# Substitutions in a nanobody against a Catenulispora DUF2218 protein

The target is a DUF2218 domain-containing protein from Catenulispora: MPTAEGHVPTDRASRYLQQLCSHASRMRHVGIGIGHAAHRGPSVEATSDSTGRITRGSARCDLTASPTALVLHVTADDEEQLRALQEAVTRTLERAGRRDGLKVVWE

The starting binder is a nanobody (VHH): QVQLQESGGGLVQPGGSLRLSCAASGFISEILMMRWYRQAPGEEREFVAFILFRKNSTNYADSVKGRFTISRDNGKNTLYLQMNSLKPEDTAVYFCVAFLRVPSLSWGQGTQVTVSS

Backbone model:
């Protein structure tokens, strides 16, 4: 099962966790409004100020906020779905954190 | 732990140049990334530039791109910010910060840059 681990160096990890989870939740609501539980954007199993989970198809991103980084752990059934979720999370975080110079560093 | 000490700030006329230094000491092999921020009075801090230590890859805020260059001295523990074509809006306290592979970060105390006639 393909996996990836990413780190986002920041002292604002909880803020960006919440922003990412809110963005993912809004994308799901757009899909729900039309097709209701159709093929849709991500879903969120959130959780606390410091933990969250975003699911998109077979791919899942587990989020952990620490005082110095947001930690991302992605799993999926195949490399294509893994890469797709990695890219989506990267774009969202780097856009939201542009003023902070946010950079996702994948291992 | 890593300690950071900034230097090189000062008063300069518009169009001038300054070179900021950030000397790092301590467990420097643990540094993943170093970043420059700036903050003007009454404003939120603003990202300026970062460098990833492993790849030496760099990035810049749009407001400084083409005018500022971040670099580090190979084999030495000093981060630089070369600031050219300075404008009054570049006036701020400039901070360096190091993000370590272990869950830790270190801030410098800041150095003042003032661009004024």
């Amino acid at each position: 099962m393909p996996t990836a681990e990413g780190h986002v160096p920041t002292d604002r990890a909880s803020r960006y966790l919440q922003q990412l989870c809110s963005h993912a939740s809004r994308m799901r609501h757009v899909g729900i409004g039309i097709g209701h539980a159709a093929h849709r954007g991500p879903s969120v199993e959130a959780t606390s100020d410091s933990t969250g989970r975003i699911t998109r198809g077979s791919a899942r991103c587990d989020l952990t906020a620490s005082p110095t980084a947001l930690v991302l752990h992605v799993t999926a059934d195949d490399e294509e779905q893994l890469r797709a979720l990695q890219e989506a999370v990267t774009r969202t975080l780097e856009r939201a954190g542009r003023r902070d110079g946010l950079k996702v560093v994948w291992e | 732990q890593v300690q950071l000490q900034e230097s090189g700030g000062g008063l300069v006329q518009p169009g001038g140049s300054l070179r900021l230094s950030c000397a790092a000491s301590g467990f420097i092999s643990e540094i993943l990334m170093m970043r420059w921020y700036r903050q003007a009075p009454g404003e939120e801090r603003e990202f300026v530039a970062f460098i990833l230590f492993r790849k030496n890859s760099t990035n810049y805020a749009d407001s400084v791109k083409g005018r500022f260059t971040i670099s580090r001295d190979n084999g030495k523990n000093t981060l630089y910010l070369q600031m050219n074509s300075l404008k009054p809006e570049d006036t701020a306290v400039y901070f360096c910060v190091a993000f370590l592979r272990v869950p830790s970060l270190s801030w410098g105390q800041g150095t003042q840059v003032t661009v004024s006639s």

The site on the target takes in strand residues His7, Pro9, Ser66 and Ala69; loop residues Thr10 to Arg12, Thr68, Gly101 to Lys103, Val105 and Glu107; and helical residues Arg98 to Asp100. Numbering is sequential along each chain, with no antibody scheme.

All structures and binding outcomes here are computed, not measured. Each step modifies the baseline, meaning the best design so far.

## 1. Leu105Pro

Leu105Pro, in CDR3, leaves the nanobody a much weaker predicted binder. Leucine rests against target Asp11 and Thr68, whereas proline reaches only Thr68. Proline also restricts the backbone and lacks an amide hydrogen, which may matter more than the lost contact. Leu105 stays.

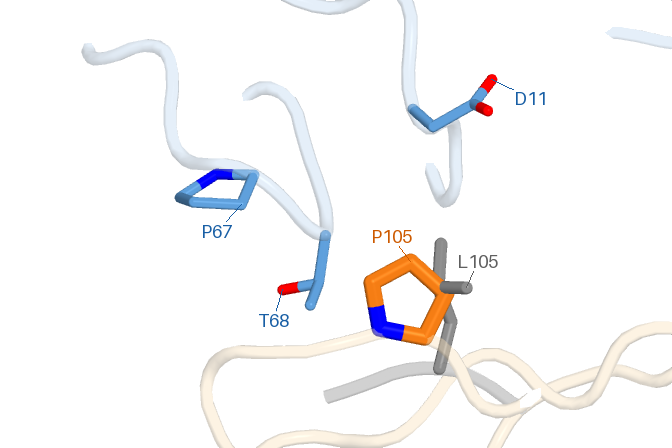
Leu105Pro beside target Asp11, Pro67 and Thr68, with the old side chain gray, the new one orange and target residues blue. These views use one predicted model apiece and draw its polar contacts as dashes; the description keeps to bonds found in a majority of the models.

## 2. Ser104Thr

Modelling places Ser104Thr, in CDR3, below the baseline. Serine makes a backbone hydrogen bond to target Thr68, which threonine only grazes, and binder Met33 loses contact with target Lys103. The branched side chain may disturb the local backbone. Ser104 is retained.

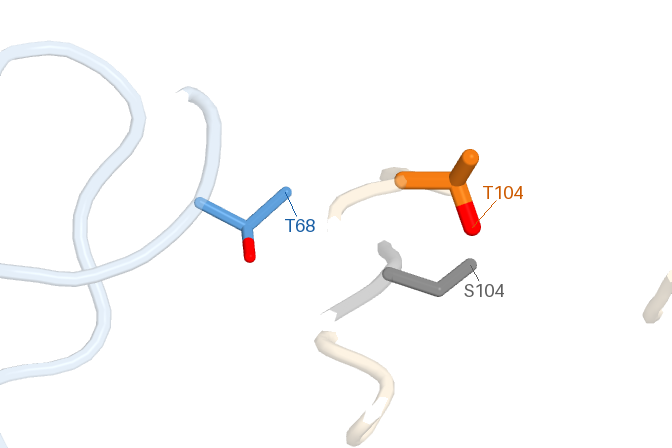
Ser104Thr beside target Thr68.

## 3. Arg35Tyr

Introducing Arg35Tyr in CDR1 brings no real shift in predicted binding. Arginine hydrogen-bonds to the backbone of target Pro9 and Gly101, while tyrosine simply leans on Pro9. Binder Phe99 and Pro103 gain contact with target His7, and binder Leu105 replaces Phe99 against target Thr10. The new packing may offset the lost bonds. The baseline keeps arginine.

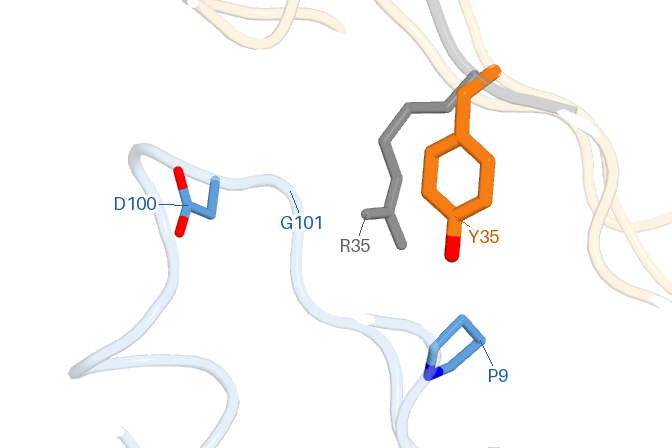
Arg35Tyr with target Pro9, Asp100 and Gly101.

## 4. Ser57Glu

Ser57Glu, in CDR2, makes the nanobody a stronger predicted binder. Serine has no lasting contact with the target, but the longer, negatively charged glutamate forms a salt bridge with target Lys103. Binder Leu52 also gains packing against target Val105. The charge pair is the likeliest source of the gain, and Glu57 enters the baseline.

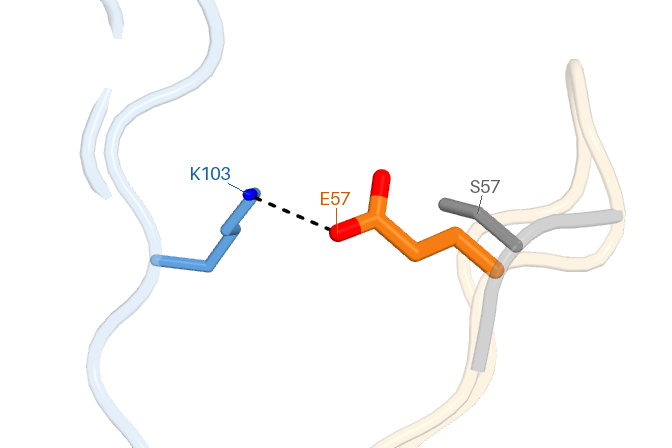
Ser57Glu beside target Lys103.

## 5. Phe50Tyr

The prediction for Phe50Tyr, in CDR2, is about level with the baseline. Both rings lie against target Gly101 and Lys103, so the hydroxyl seems tolerated. Binder Pro103 gains a backbone hydrogen bond to target Thr68 without evident benefit. Phe50 stays.

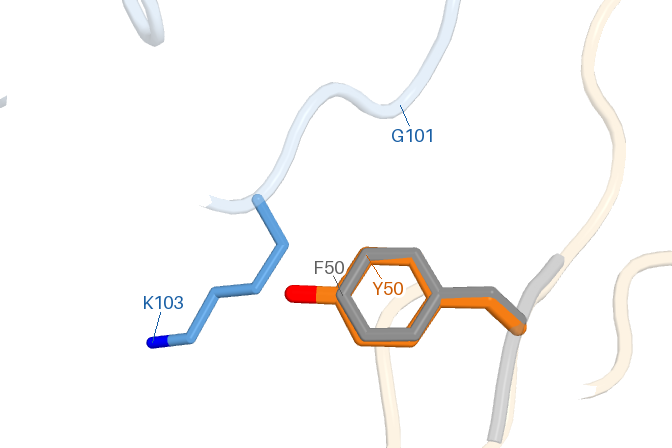
Phe50Tyr with target Gly101 and Lys103.

## 6. Phe99Arg

With Phe99Arg in CDR3 comes a steep decline in predicted binding. Phenylalanine covers target Pro9 and Thr10. The variant cannot be placed reliably on the target, so its contacts are unknown, but a flexible, charged chain is plausibly a poor replacement for a ring against proline. The substitution is dropped.

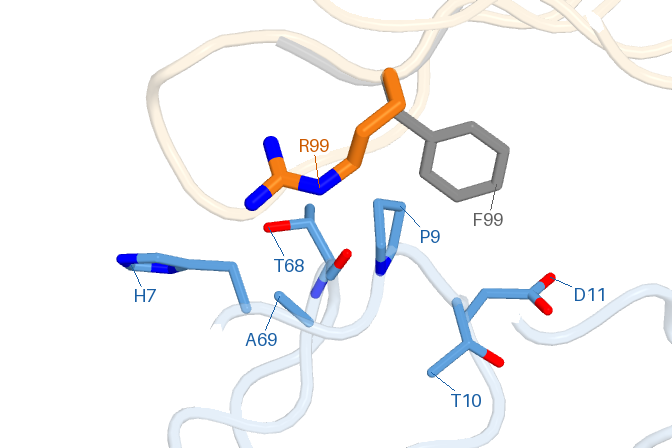
Phe99Arg laid onto the earlier design's pose, with target His7, Pro9, Thr10, Asp11, Thr68 and Ala69.

## 7. Val102Phe

Val102Phe, in CDR3, leaves a binder predicted to be about equally good. Neither residue touches the target consistently, so the larger hydrophobic group apparently has nothing to engage. The baseline is unchanged.

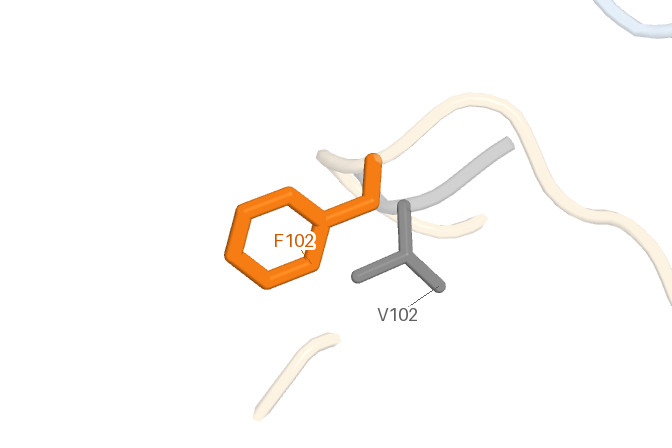
Val102Phe, with no target residue near enough to draw.

## 8. Phe50Leu

Computed binding for Phe50Leu, in CDR2, falls below the baseline. Leucine keeps the ring's contact with target Gly101 but loses Lys103, and binder Leu52 parts from target Val105. A new salt bridge between binder framework Arg45 and target Asp100 does not make up the difference. Leucine is probably too small for this patch, and Phe50 stays.

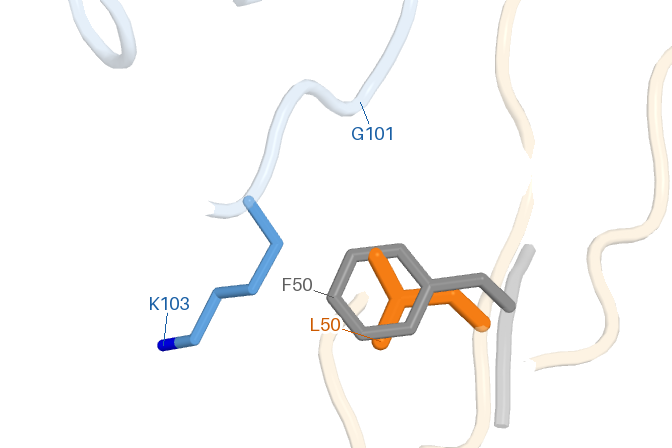
Phe50Leu with target Gly101 and Lys103.

## 9. Leu32Glu, Leu52Trp and Arg54Leu

Introducing Leu32Glu in CDR1 with Leu52Trp and Arg54Leu in CDR2 gives a large drop in predicted binding. Binder Leu32 brushes target Pro9, and Arg54 brushes target Val105 and Trp106; neither replacement holds a contact. Trp52 keeps target Val105 and adds Pro9.

Elsewhere, binder Arg35 moves a hydrogen bond from the backbone of target Gly101 to that of Asp100. Binder Phe50 loses target Gly101 and Met33 loses target Lys103, although Phe99 gains target Thr68. The bulky tryptophan may displace its neighbours, but no single substitution can be blamed. None is kept.

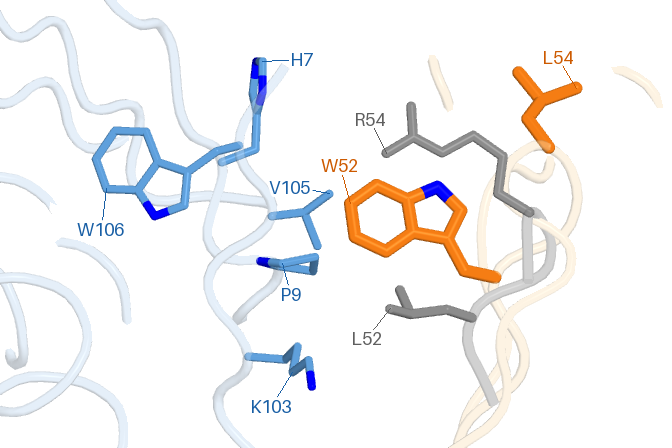
Leu52Trp and Arg54Leu with target His7, Pro9, Lys103, Val105 and Trp106.

## 10. Phe50Met

Phe50Met, in CDR2, leaves a weaker predicted binder. Methionine retains target Lys103 and loses Gly101, the reverse of leucine. Of the residues tried, only phenylalanine and tyrosine span both, suggesting that this patch needs a broad, flat ring. Phe50 remains.

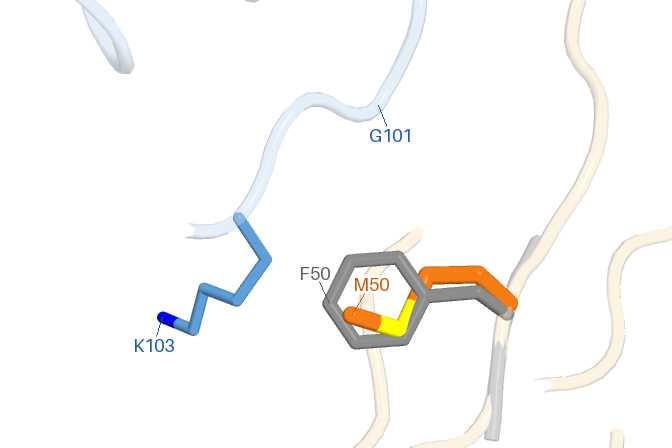
Phe50Met with target Gly101 and Lys103.

## 11. Leu52Phe, Glu57Arg and Phe99Ile

Modelling places Leu52Phe and Glu57Arg in CDR2, combined with Phe99Ile in CDR3, far below the baseline. The original residues engage target Val105, Lys103 and the Pro9–Thr10 pair respectively; the variant's position is too uncertain to assign contacts. Putting a positive charge near target Lys103 and removing the ring at binder position 99 could both hurt, but their effects are not separated. All three are discarded.

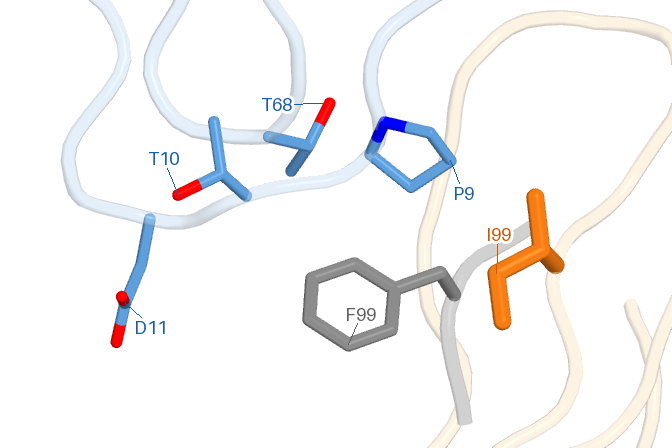
Phe99Ile with target Pro9, Thr10, Asp11 and Thr68.

## 12. Met33Ile

Introducing Met33Ile in CDR1 improves predicted binding. Methionine touches target Pro9 and Lys103, and isoleucine only Pro9. However, binder Leu32 now settles against target Pro9 and Val105, while Leu52 gives up Val105, and binder Pro103 gains a backbone hydrogen bond to target Thr68. The compact, branched side chain may help its neighbours fit. Ile33 joins the baseline.

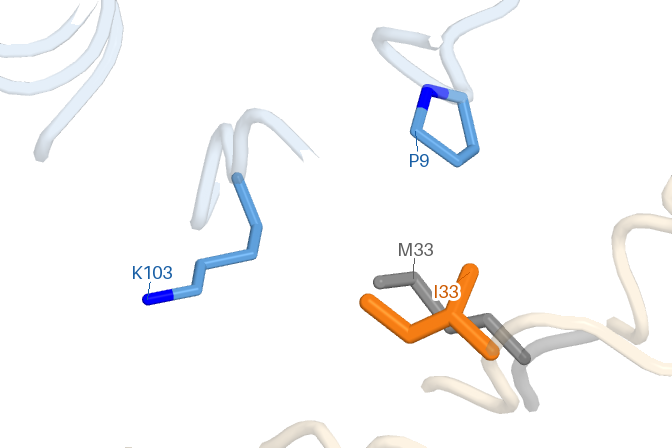
Met33Ile with target Pro9 and Lys103.

## 13. Phe99Tyr

Phe99Tyr, in CDR3, yields a binder expected to be weaker. Tyrosine holds target Pro9 but loses Thr10. Binder Leu32 leaves target Pro9 and Val105, and binder Ser104 loses its backbone hydrogen bond to target Thr68. In these surroundings, the hydroxyl may force the loop to shift. The baseline keeps Phe99.

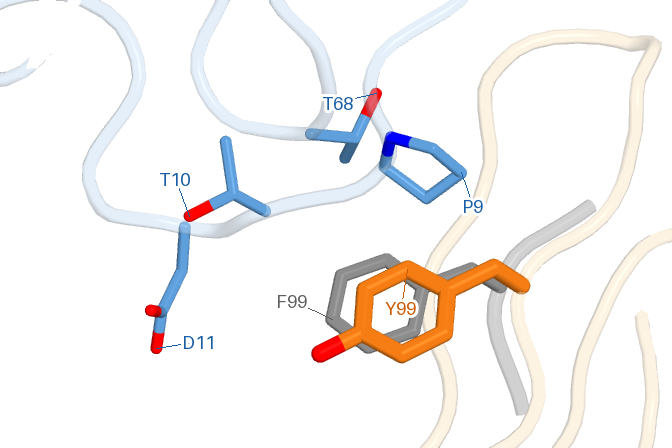
Phe99Tyr with target Pro9, Thr10, Asp11 and Thr68.

## 14. Asn56Gly

Asn56Gly, in CDR2, is computed to be roughly level with the baseline. Neither residue has a stable target contact, which may explain the indifference. Binder Leu32 trades target Val105 for His7. Asn56 stays.

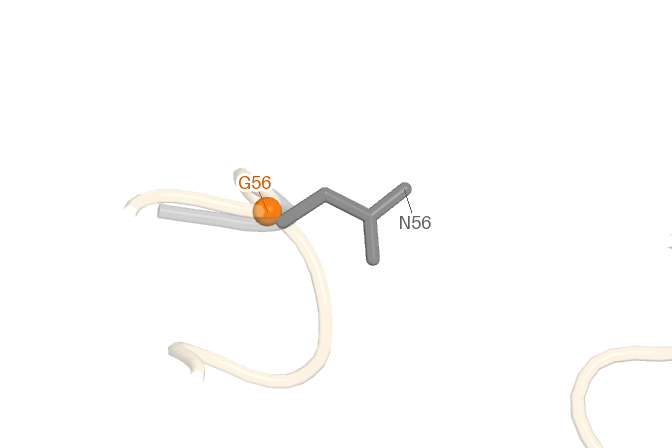
Asn56Gly, with no target residue close enough to show.

## 15. Phe99Tyr, Val102Asp and Leu105Ala

Combining Phe99Tyr, Val102Asp and Leu105Ala in CDR3 brings an improvement in predicted binding. This time tyrosine preserves the packing against target Pro9 and Thr10 and adds a hydrogen bond to Asp11. Binder Ala105 touches target Thr68 as leucine does, and Asp102, like valine, makes no persistent contact.

Binder Glu44 gains a salt bridge with target Arg12, whose positive charge is no longer close to binder Arg45. Binder Arg101 meets target Glu107, and Leu32 moves from target Pro9 and Val105 to His7. Since tyrosine alone fares worse, its companions matter. Alanine may make room for the hydroxyl, but no variant isolates this. All three enter the baseline.

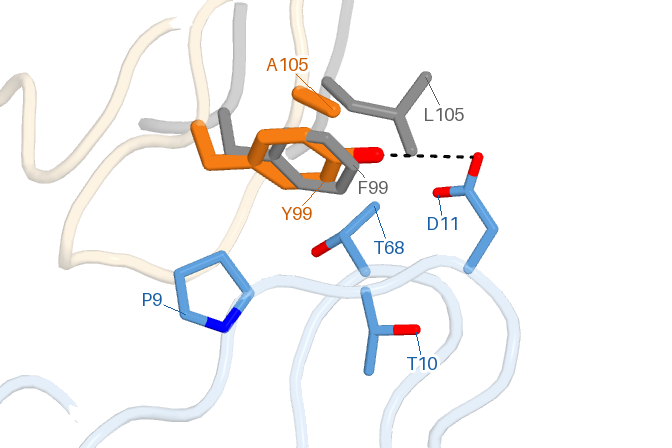
Phe99Tyr and Leu105Ala with target Pro9, Thr10, Asp11 and Thr68.

## 16. Tyr99Trp

Tyr99Trp, in CDR3, leaves a binder of about equal predicted strength. Tryptophan loses the hydrogen bond to target Asp11 but spreads across Pro9, Thr10, Asp11 and Thr68. Binder Ile33 gains target Lys103, and binder Pro103 gains a backbone hydrogen bond to target Thr68. These additions seem to balance the loss, and Tyr99 stays.

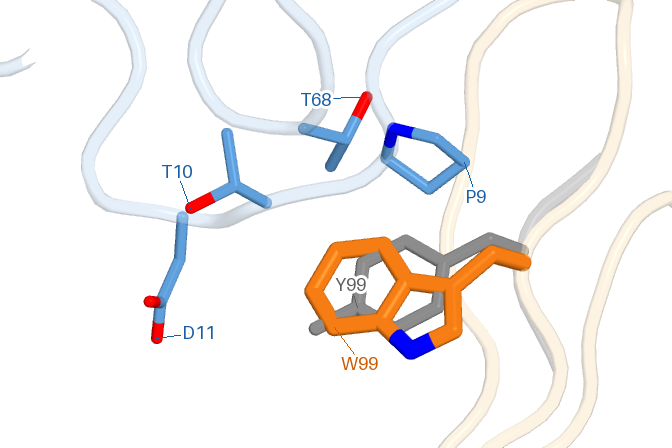
Tyr99Trp with target Pro9, Thr10, Asp11 and Thr68.

## The resulting design

The best design comes from step 15 and carries Met33Ile, Ser57Glu, Phe99Tyr, Val102Asp and Leu105Ala. Its predicted binding is far better than the starting design's, and its interface is modelled with confidence.

Final sequence: QVQLQESGGGLVQPGGSLRLSCAASGFISEILIMRWYRQAPGEEREFVAFILFRKNETNYADSVKGRFTISRDNGKNTLYLQMNSLKPEDTAVYFCVAYLRDPSASWGQGTQVTVSS

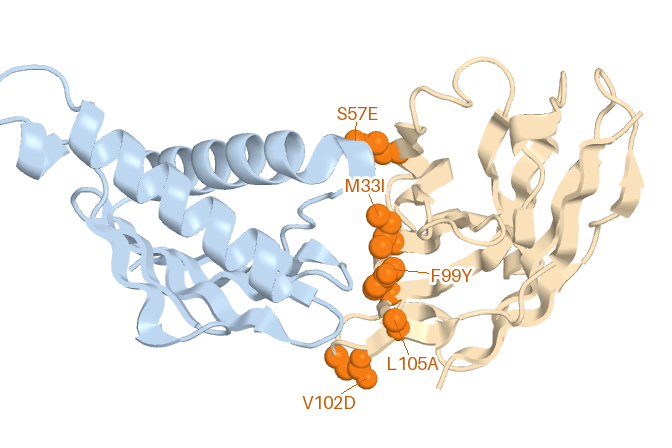
The final complex, with the target pale blue, the binder pale orange and side chains that differ from the start as orange spheres.

## What this target wants from a binder

The predictions favor two aromatic anchors: phenylalanine or tyrosine at binder position 50, across target Gly101 and Lys103, and a ring at position 99 against target Pro9 and Thr10. Tyr99 is favored in company with Asp102 and Ala105, where tryptophan does about as well. At binder position 33, beside target Pro9, isoleucine is preferred to methionine.

Complementary charges surround these anchors. Binder Glu57 opposite target Lys103 has direct support from a single substitution. The final model also pairs binder Glu44, Arg45, Asp62 and Arg101 with target Arg12, Asp11, Arg98 and Glu107 respectively, though none of these is tested individually.

The predictions argue against leucine or methionine at binder position 50, arginine at 99, threonine at 104 and proline at 105. The lone substitutions at 56 and 102, which lack steady target contacts, make little difference.